# A helical minibinder on the NadR/Ttd14 AAA domain

The binder covered a largely hydrophobic surface of a NadR/Ttd14 AAA domain-containing protein, where the helix at the end of the target chain lies beside an exposed strand and the loop leading into it. All structures and binding outcomes described here were computed, and none was measured experimentally.

Target sequence: MSSVNRVVILGAESSGKSILAEALAAHYQTLWVPEYLREFVEQNQRVPKAEEQILIARTQVQREAELLKQAKQWLFCDTGPIMTAIYSRHYFGEPDAELAELELSHQYDFCIVTAPDFPWQPDGLQRESAYVRDRVHQEVLDVLDEREIPFLLVEGNTRSRLEQVQFALSFLLS

Starting binder, 73 residues: QELGSEEDRRELLAKADEILRAYKETGKWNKYFSEFIRLNAEYGGTYEEFRELAKNAGRLEEFEDFLAFLAGR

Predicted complex (target, then binder):
Amino acid sequence: MSSVNRVVILGAESSGKSILAEALAAHYQTLWVPEYLREFVEQNQRVPKAEEQILIARTQVQREAELLKQAKQWLFCDTGPIMTAIYSRHYFGEPDAELAELELSHQYDFCIVTAPDFPWQPDGLQRESAYVRDRVHQEVLDVLDEREIPFLLVEGNTRSRLEQVQFALSFLLS
Amino acid sequence: QELGSEEDRRELLAKADEILRAYKETGKWNKYFSEFIRLNAEYGGTYEEFRELAKNAGRLEEFEDFLAFLAGR
């Protein structure tokens, strides 16, 4: 059976990750993995604690694995352990060893970063300022460059971002 | 509008040459790949056109190394 390629979409809060993931899934007639953190907050009526960050990341990975069984060609993942670790470092200091190990060991076939060029709006999940958004964005770029992980930085409205991704993914299939 | 395609191809070729040169000089694939993709989406170039550019300029090996990095190889 042909393997399905996992595409992770990383980016700061209010950068349009979920919008892009859903639009890509619709375009390619496949599935996307919603951010579990949103479900956690809805269910628990609070943001997760530092010790719960590994649970957030592992649940996200488990949801990926479940949807991967049904996806076709591509699976678009709205966030992943890299983002969980970045936010953990920003708000709680060093991630615990399990989260750090998961961040390093869990790999995707391609990485997209959404630029922070959407109007900033608080969403109540964790981070509450445009300043924090810009700092997180820079850390995403720094982590990916340091780990030598290829990525595509997408800019503009959702339609333009779709065109950017479609062209880039065509190179992966060549 | 297809009437600008010849000038668009020349501009694409020039920017592709810049990207390959900058990659060779810096090794910073991610910076230049995103710029190329955005410009190419605007001009409508194809993988095959970009590969033929590299071949005709004598840079096919550099182009293939660039794609290998993109694929994580």

The target helix presented Phe167, Phe171 and Leu172, while the loop and strand offered side chains and backbone groups from Ile149 to Leu153. The binder met them with its helices 2, 3 and 4. Each design was built from, and compared with, the best one up to that point, called the working design.

## The two ends of the site

The first design combined Trp29 to Phe in binder helix 2 with Ala71 to Gln in helix 4, and it ranked better than the start. Trp29 had rested against target Pro150 and Phe151, whereas the smaller phenylalanine only grazed Pro150. Ala71 had scarcely reached target Leu172, but glutamine was long enough to hydrogen-bond to target Ser174. Either mutation could have been responsible, and both passed into the working design.

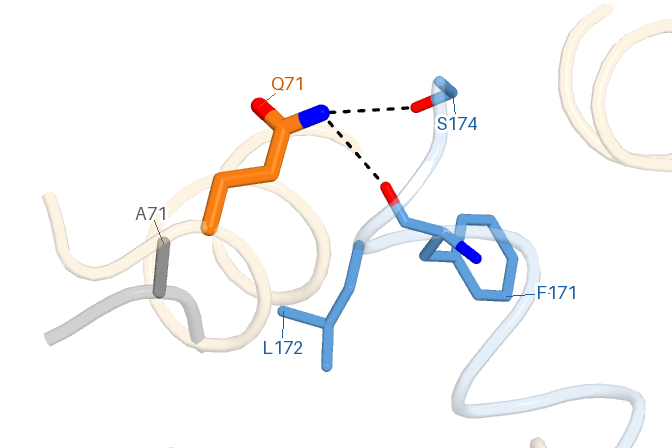
Binder Ala71 (gray) to Gln (orange), with target Phe171, Leu172 and Ser174 in blue. The close-ups each come from a single predicted structure, whose polar contacts are dashed; the text follows the consensus of the predictions, so the two can differ.

Leu67 to Lys, in helix 4, was predicted to improve binding greatly. Leucine had lain against target Phe171, and lysine kept that contact while extending to Ser174. A hydrocarbon stem with a charged tip may suit this boundary between an aromatic ring and the polar chain end. Elsewhere, binder Phe33, Phe36 and Tyr47 gained contacts with the target helix, Ser34 and Ala41 lost some packing, and Gln71 lost its bond to Ser174. Lys67 was carried forward.

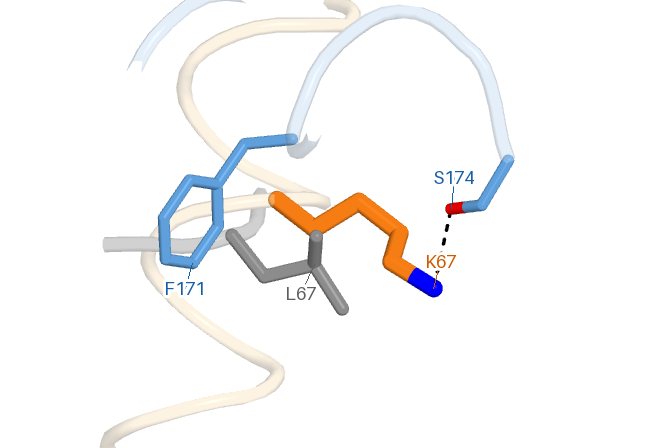
Binder Leu67 to Lys, beside target Phe171 and Ser174.

## Helix 3 and the loop before it

Thr46 to Phe, in the loop preceding helix 3, scored far below the working design. Threonine had only brushed target Phe167, and the new ring found no lasting partner on the target. Binder Phe33, Phe36 and Arg38 lost contacts while Ser34 and Ala41 gained them, which suggests that the bulkier loop residue altered how helix 2 was seated. Thr46 stayed.

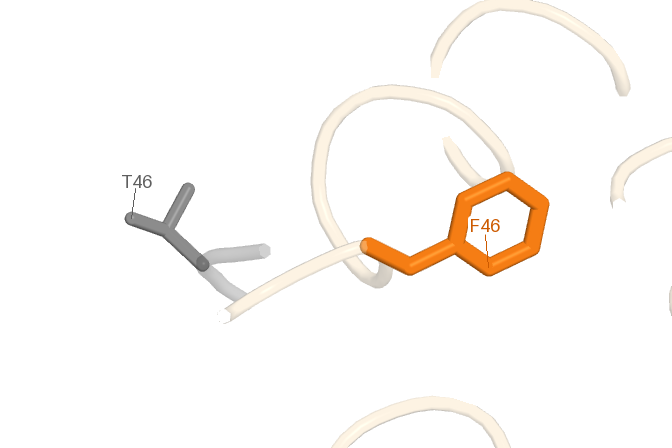
Binder Thr46 to Phe, with the old binder laid onto the new pose and no target residue near enough to draw.

Tyr47 to Ala, in helix 3, was predicted to be strongly deleterious. The tyrosine had covered target Ser170 and Phe171, whereas alanine touched Phe167 and Phe171. Among other shifts, binder Phe50 lost target Phe167 and binder Phe66 lost Phe171. A methyl group probably could not fill the ring's place in this aromatic cluster, and the mutation was dropped.

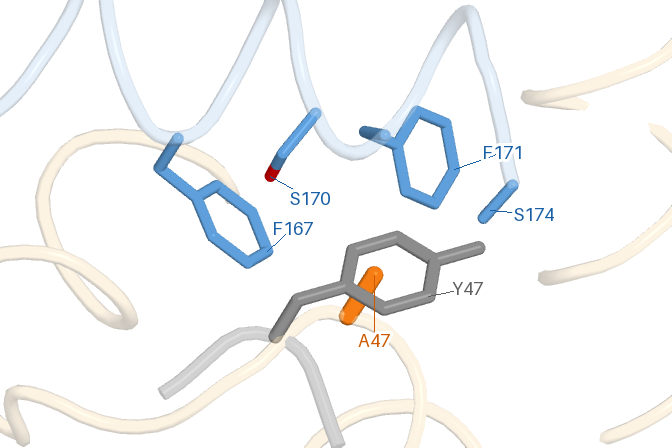
Binder Tyr47 to Ala, with target Phe167, Ser170, Phe171 and Ser174.

## The rim at target Pro150 and Leu172

Phe29 to Ile, in helix 2, ranked far worse. In the working design the phenylalanine had settled against target Pro150, but isoleucine made no consistent contact with the target. Aromatic faces stack well on proline, and both tryptophan and phenylalanine had reached it from here, so the shorter, branched side chain probably lacked the shape and reach. Phe29 was retained.

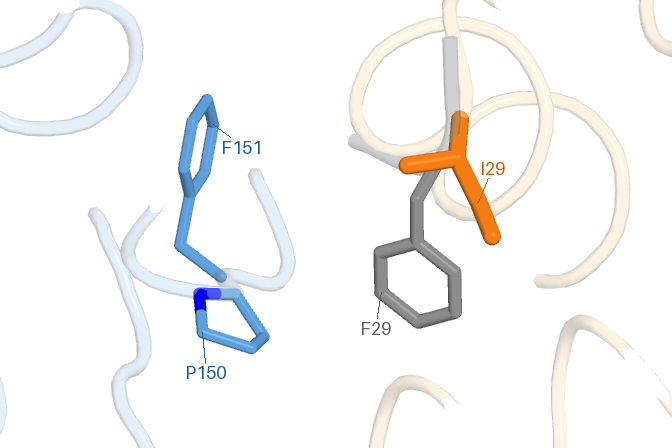
Binder Phe29 to Ile, near target Pro150 and Phe151.

Gln71 to Trp, in helix 4, was expected to reduce affinity sharply. Glutamine was by then hydrogen-bonded to the backbone of target Phe171 and Leu172. Tryptophan kept the bond to Leu172 and leaned on that residue, but gave up the bond to Phe171. Extra packing elsewhere did not compensate, perhaps because a flexible amide fits the exposed backbone at a helix end better than a rigid indole does. Gln71 remained.

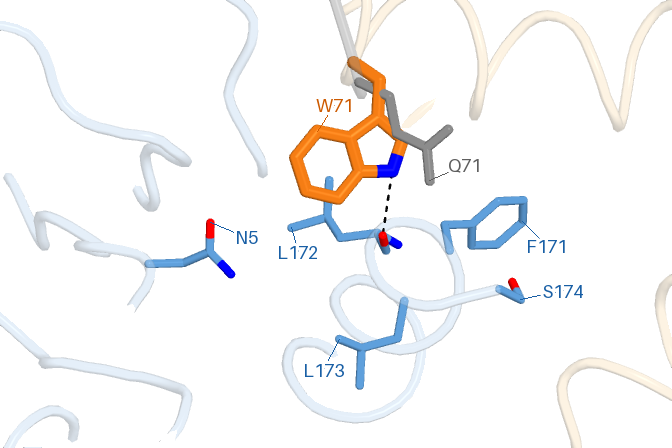
Binder Gln71 to Trp, with target Asn5, Phe171, Leu172, Leu173 and Ser174.

## Helix 3 against the target helix

With Phe50 to Ala, in helix 3, the design ranked worse. Both side chains contacted target Phe167, although alanine offers much less surface. Binder Phe36 also lost Phe167, while Ile37 gained target Phe171. Thinner hydrophobic cover over Phe167 is a plausible cause, and the working design kept Phe50.

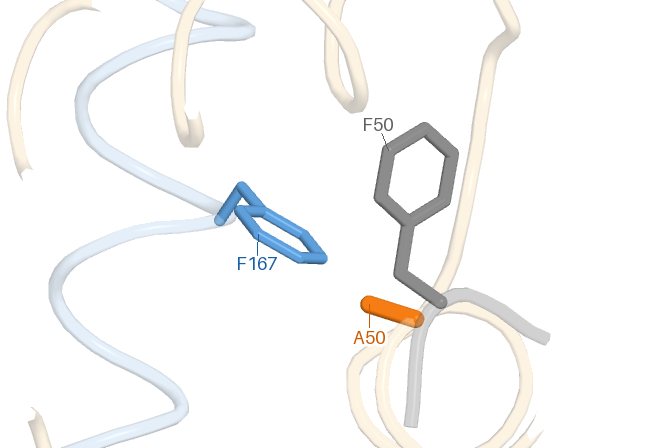
Binder Phe50 to Ala, next to target Phe167.

Tyr47 to Glu was predicted to impair binding severely. Glutamate still touched target Phe171 but lost the tyrosine's contact with Ser170, and binder Phe66 and Lys67 came away from target Phe171 and Ser174, respectively. A carboxylate is a poor neighbour for a phenyl face, but alanine had fared badly too, so the missing ring is the simpler explanation for both. Tyr47 was left in place.

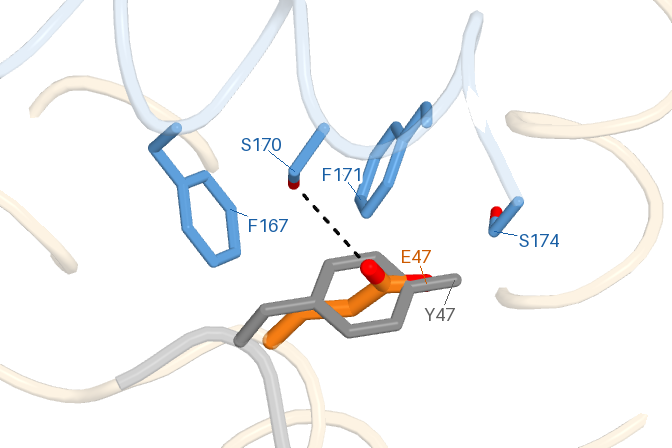
Binder Tyr47 to Glu, shown with target Phe167, Ser170, Phe171 and Ser174.

## The target loop and the ring of Phe171

A design pairing Asn30 to Arg in helix 2 with Gln71 to Arg in helix 4 scored far below the working design. Asn30 had hydrogen-bonded to target Asp145 and the backbone of Ile149 and Phe151, while nestling against Pro150 and Phe151. Gln71 had held the backbone at the end of the target helix. The mutant could not be placed reliably on the target, so its contacts are unknown, and the loss cannot be assigned to either arginine alone. Neither was kept.

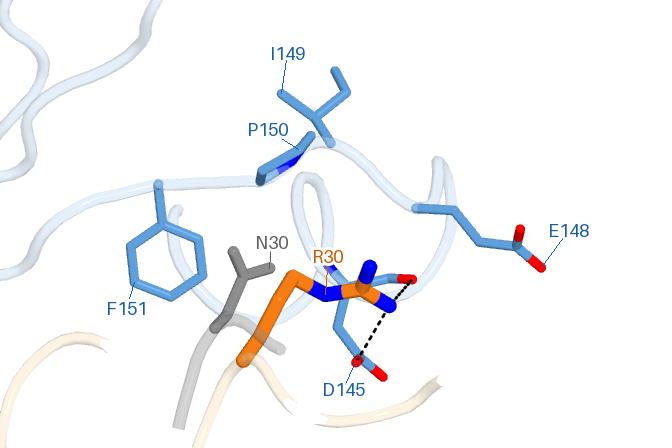
Binder Asn30 to Arg, with target Asp145, Glu148, Ile149, Pro150 and Phe151.

Phe63 to Arg, in helix 4, was predicted to be highly deleterious. The phenylalanine had sat against target Phe171, whereas arginine had no stable hold on the target. Further along the same helix, binder Phe66, Lys67 and Phe69 each lost a contact. Putting a charge into this hydrophobic cluster may have loosened helix 4 as a whole, and Phe63 stayed.

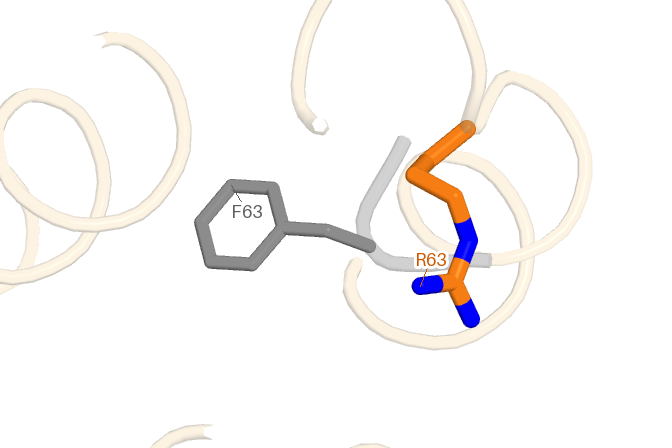
Binder Phe63 to Arg, with the old binder superposed on the new pose and no target residue close enough to show.

Asn30 to Trp, made alone, ranked far worse. No dependable model of the complex emerged, so the tryptophan's contacts cannot be described. An indole is probably too large for the space beside the target loop, and it cannot both donate and accept hydrogen bonds as the asparagine amide does. The same reasoning would fit the earlier arginine. Asn30 was retained.

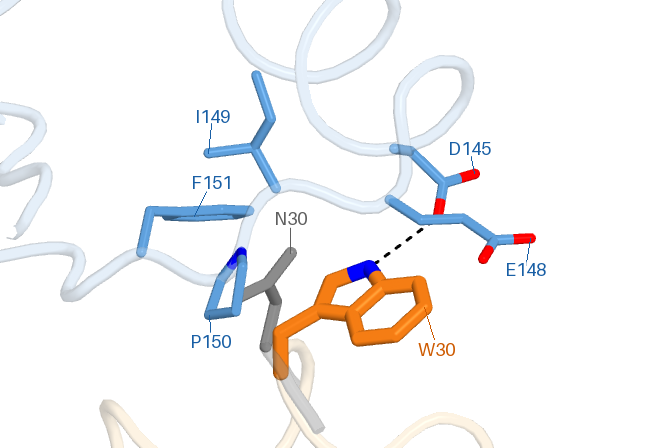
Binder Asn30 to Trp, alongside target Asp145, Glu148, Ile149, Pro150 and Phe151.

## Around target Phe167 and Phe171

Asn40 to Leu, in helix 2, was expected to reduce affinity. Leucine lay against target Phe167 as asparagine had. Binder Ala41 gained contacts with target Glu163 and Gln164, while Phe36 lost Phe167. A more hydrophobic side chain would seem to suit an aromatic neighbour, and the contacts do not clearly explain why it did not. The mutation was set aside.

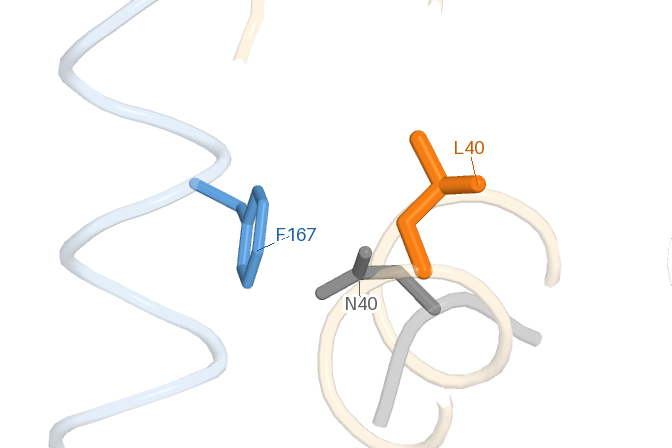
Binder Asn40 to Leu, beside target Phe167.

Phe63 to Trp scored far below the working design. The larger ring still met target Phe171, and binder Arg38 and Ala41 even gained contacts with target Gln164, so the contacts do not account for the drop. One possibility is that the indole crowded its neighbours within the binder. Taken with the arginine result, this suggests that both size and hydrophobicity mattered, and Phe63 was again kept.

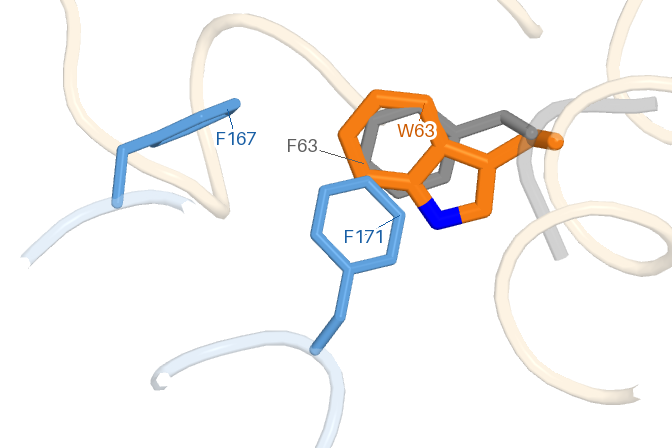
Binder Phe63 to Trp, with target Phe167 and Phe171.

Together, Ile37 to Ser in helix 2 and Phe63 to Met in helix 4 were predicted to impair binding greatly. Isoleucine had bridged Leu152 on the target strand and Gln164, Phe167 and Ala168 on the target helix, and serine only skimmed those residues. Methionine preserved the contact with target Phe171. An underfilled groove at position 37 is a tempting explanation, but neither mutation was tested alone. Both were discarded.

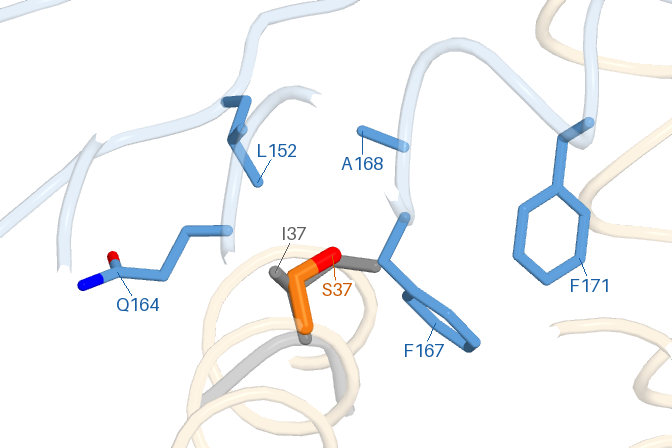
Binder Ile37 to Ser, among target Leu152, Gln164, Phe167, Ala168 and Phe171.

Phe66 to Val, in helix 4, ranked far worse. Valine, like phenylalanine, contacted target Phe171. Binder Phe36 lost target Phe167, while Ser34, Ile37 and Arg38 gained contacts, a mixed picture that offers no clear cause. Valine is smaller and less comfortable in a helix, so it may have supported the aromatic cluster poorly. Phe66 remained.

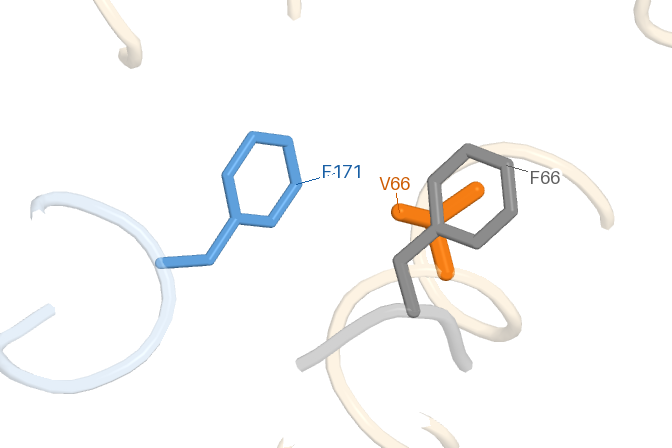
Binder Phe66 to Val, near target Phe171.

## The target strands and Pro150

Phe33 to Ser, in helix 2, was expected to reduce affinity drastically. This ring had spanned the groove, touching Phe110 and Leu152 on the target strands and Ala168 and Phe171 on the target helix. With serine, the binder's position on the target was too uncertain to interpret. A small polar side chain presumably left the hydrophobic centre of the site unfilled, and Phe33 was kept.

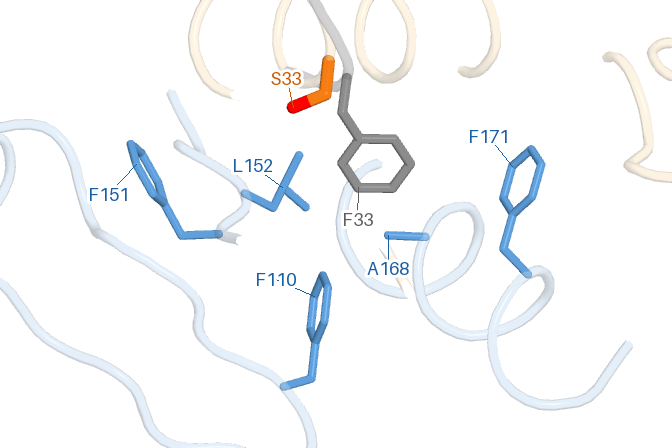
Binder Phe33 to Ser, with target Phe110, Phe151, Leu152, Ala168 and Phe171.

Phe69 to Ile, in helix 4, was predicted to be beneficial. Isoleucine maintained the contact that phenylalanine had made with target Pro150. In addition, binder Leu70 now reached target Leu172, and Gln71 gained a hydrogen bond to the backbone of target Ser174. The more compact side chain may have let the end of helix 4 settle closer. Ile69 joined the working design.

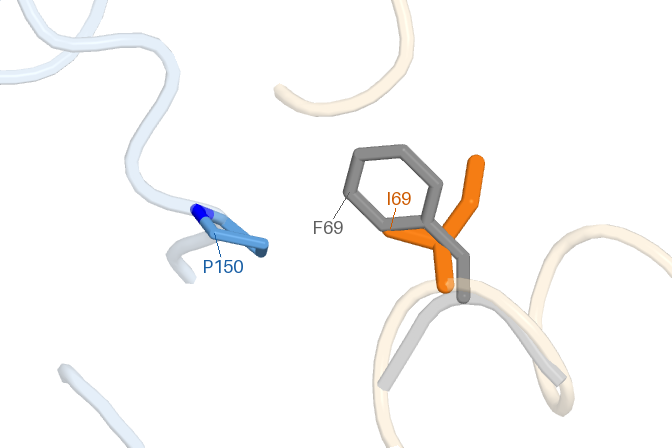
Binder Phe69 to Ile, next to target Pro150.

## The whole interface

The best design of the series carried Trp29 to Phe, Leu67 to Lys, Phe69 to Ile and Ala71 to Gln. It ranked far better than the start, and its interface was modelled with confidence.

Final binder: QELGSEEDRRELLAKADEILRAYKETGKFNKYFSEFIRLNAEYGGTYEEFRELAKNAGRLEEFEDFKAILQGR

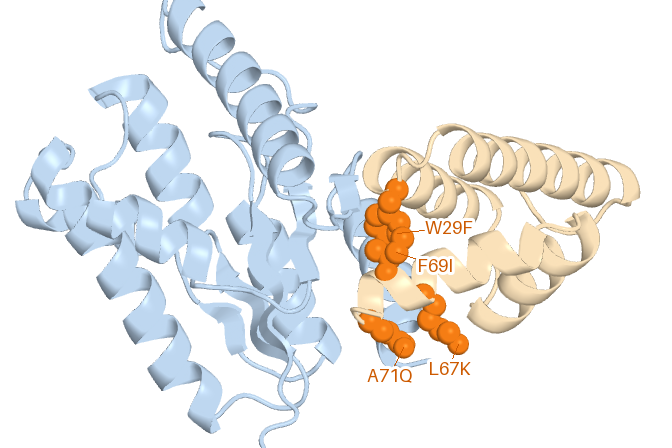
The final complex, with the target pale blue, the binder pale orange and the side chains that differ from the start as orange spheres.

The predictions favored a binder that filled the groove between the target's strands and helix with hydrophobic side chains, Phe33 and probably Ile37. Beside the groove they favored a small amide, Asn30, bonded to target Asp145 and the loop backbone. Binder Ser34 and Arg38 bonded to the backbone of target Leu153, and Arg38 formed a salt bridge with Glu155, although neither position was varied.

Over target Phe167 and Phe171, the preference was for a fitted aromatic shell of binder Tyr47, Phe50, Phe63 and Phe66, with asparagine ahead of leucine at position 40. At target Pro150, it was for an aromatic ring at binder position 29 and the more compact isoleucine at 69. Near the target's chain end, long, flexible side chains with polar tips fared best, as in binder Lys67 and Gln71.

The predictions argued against shrinking or charging the aromatic shell, putting a small polar residue in the groove, and adding bulk at binder positions 30, 46, 63 or 71. Many lower-ranked designs gained contacts somewhere, so the fit of each side chain appeared to matter more than added contact alone.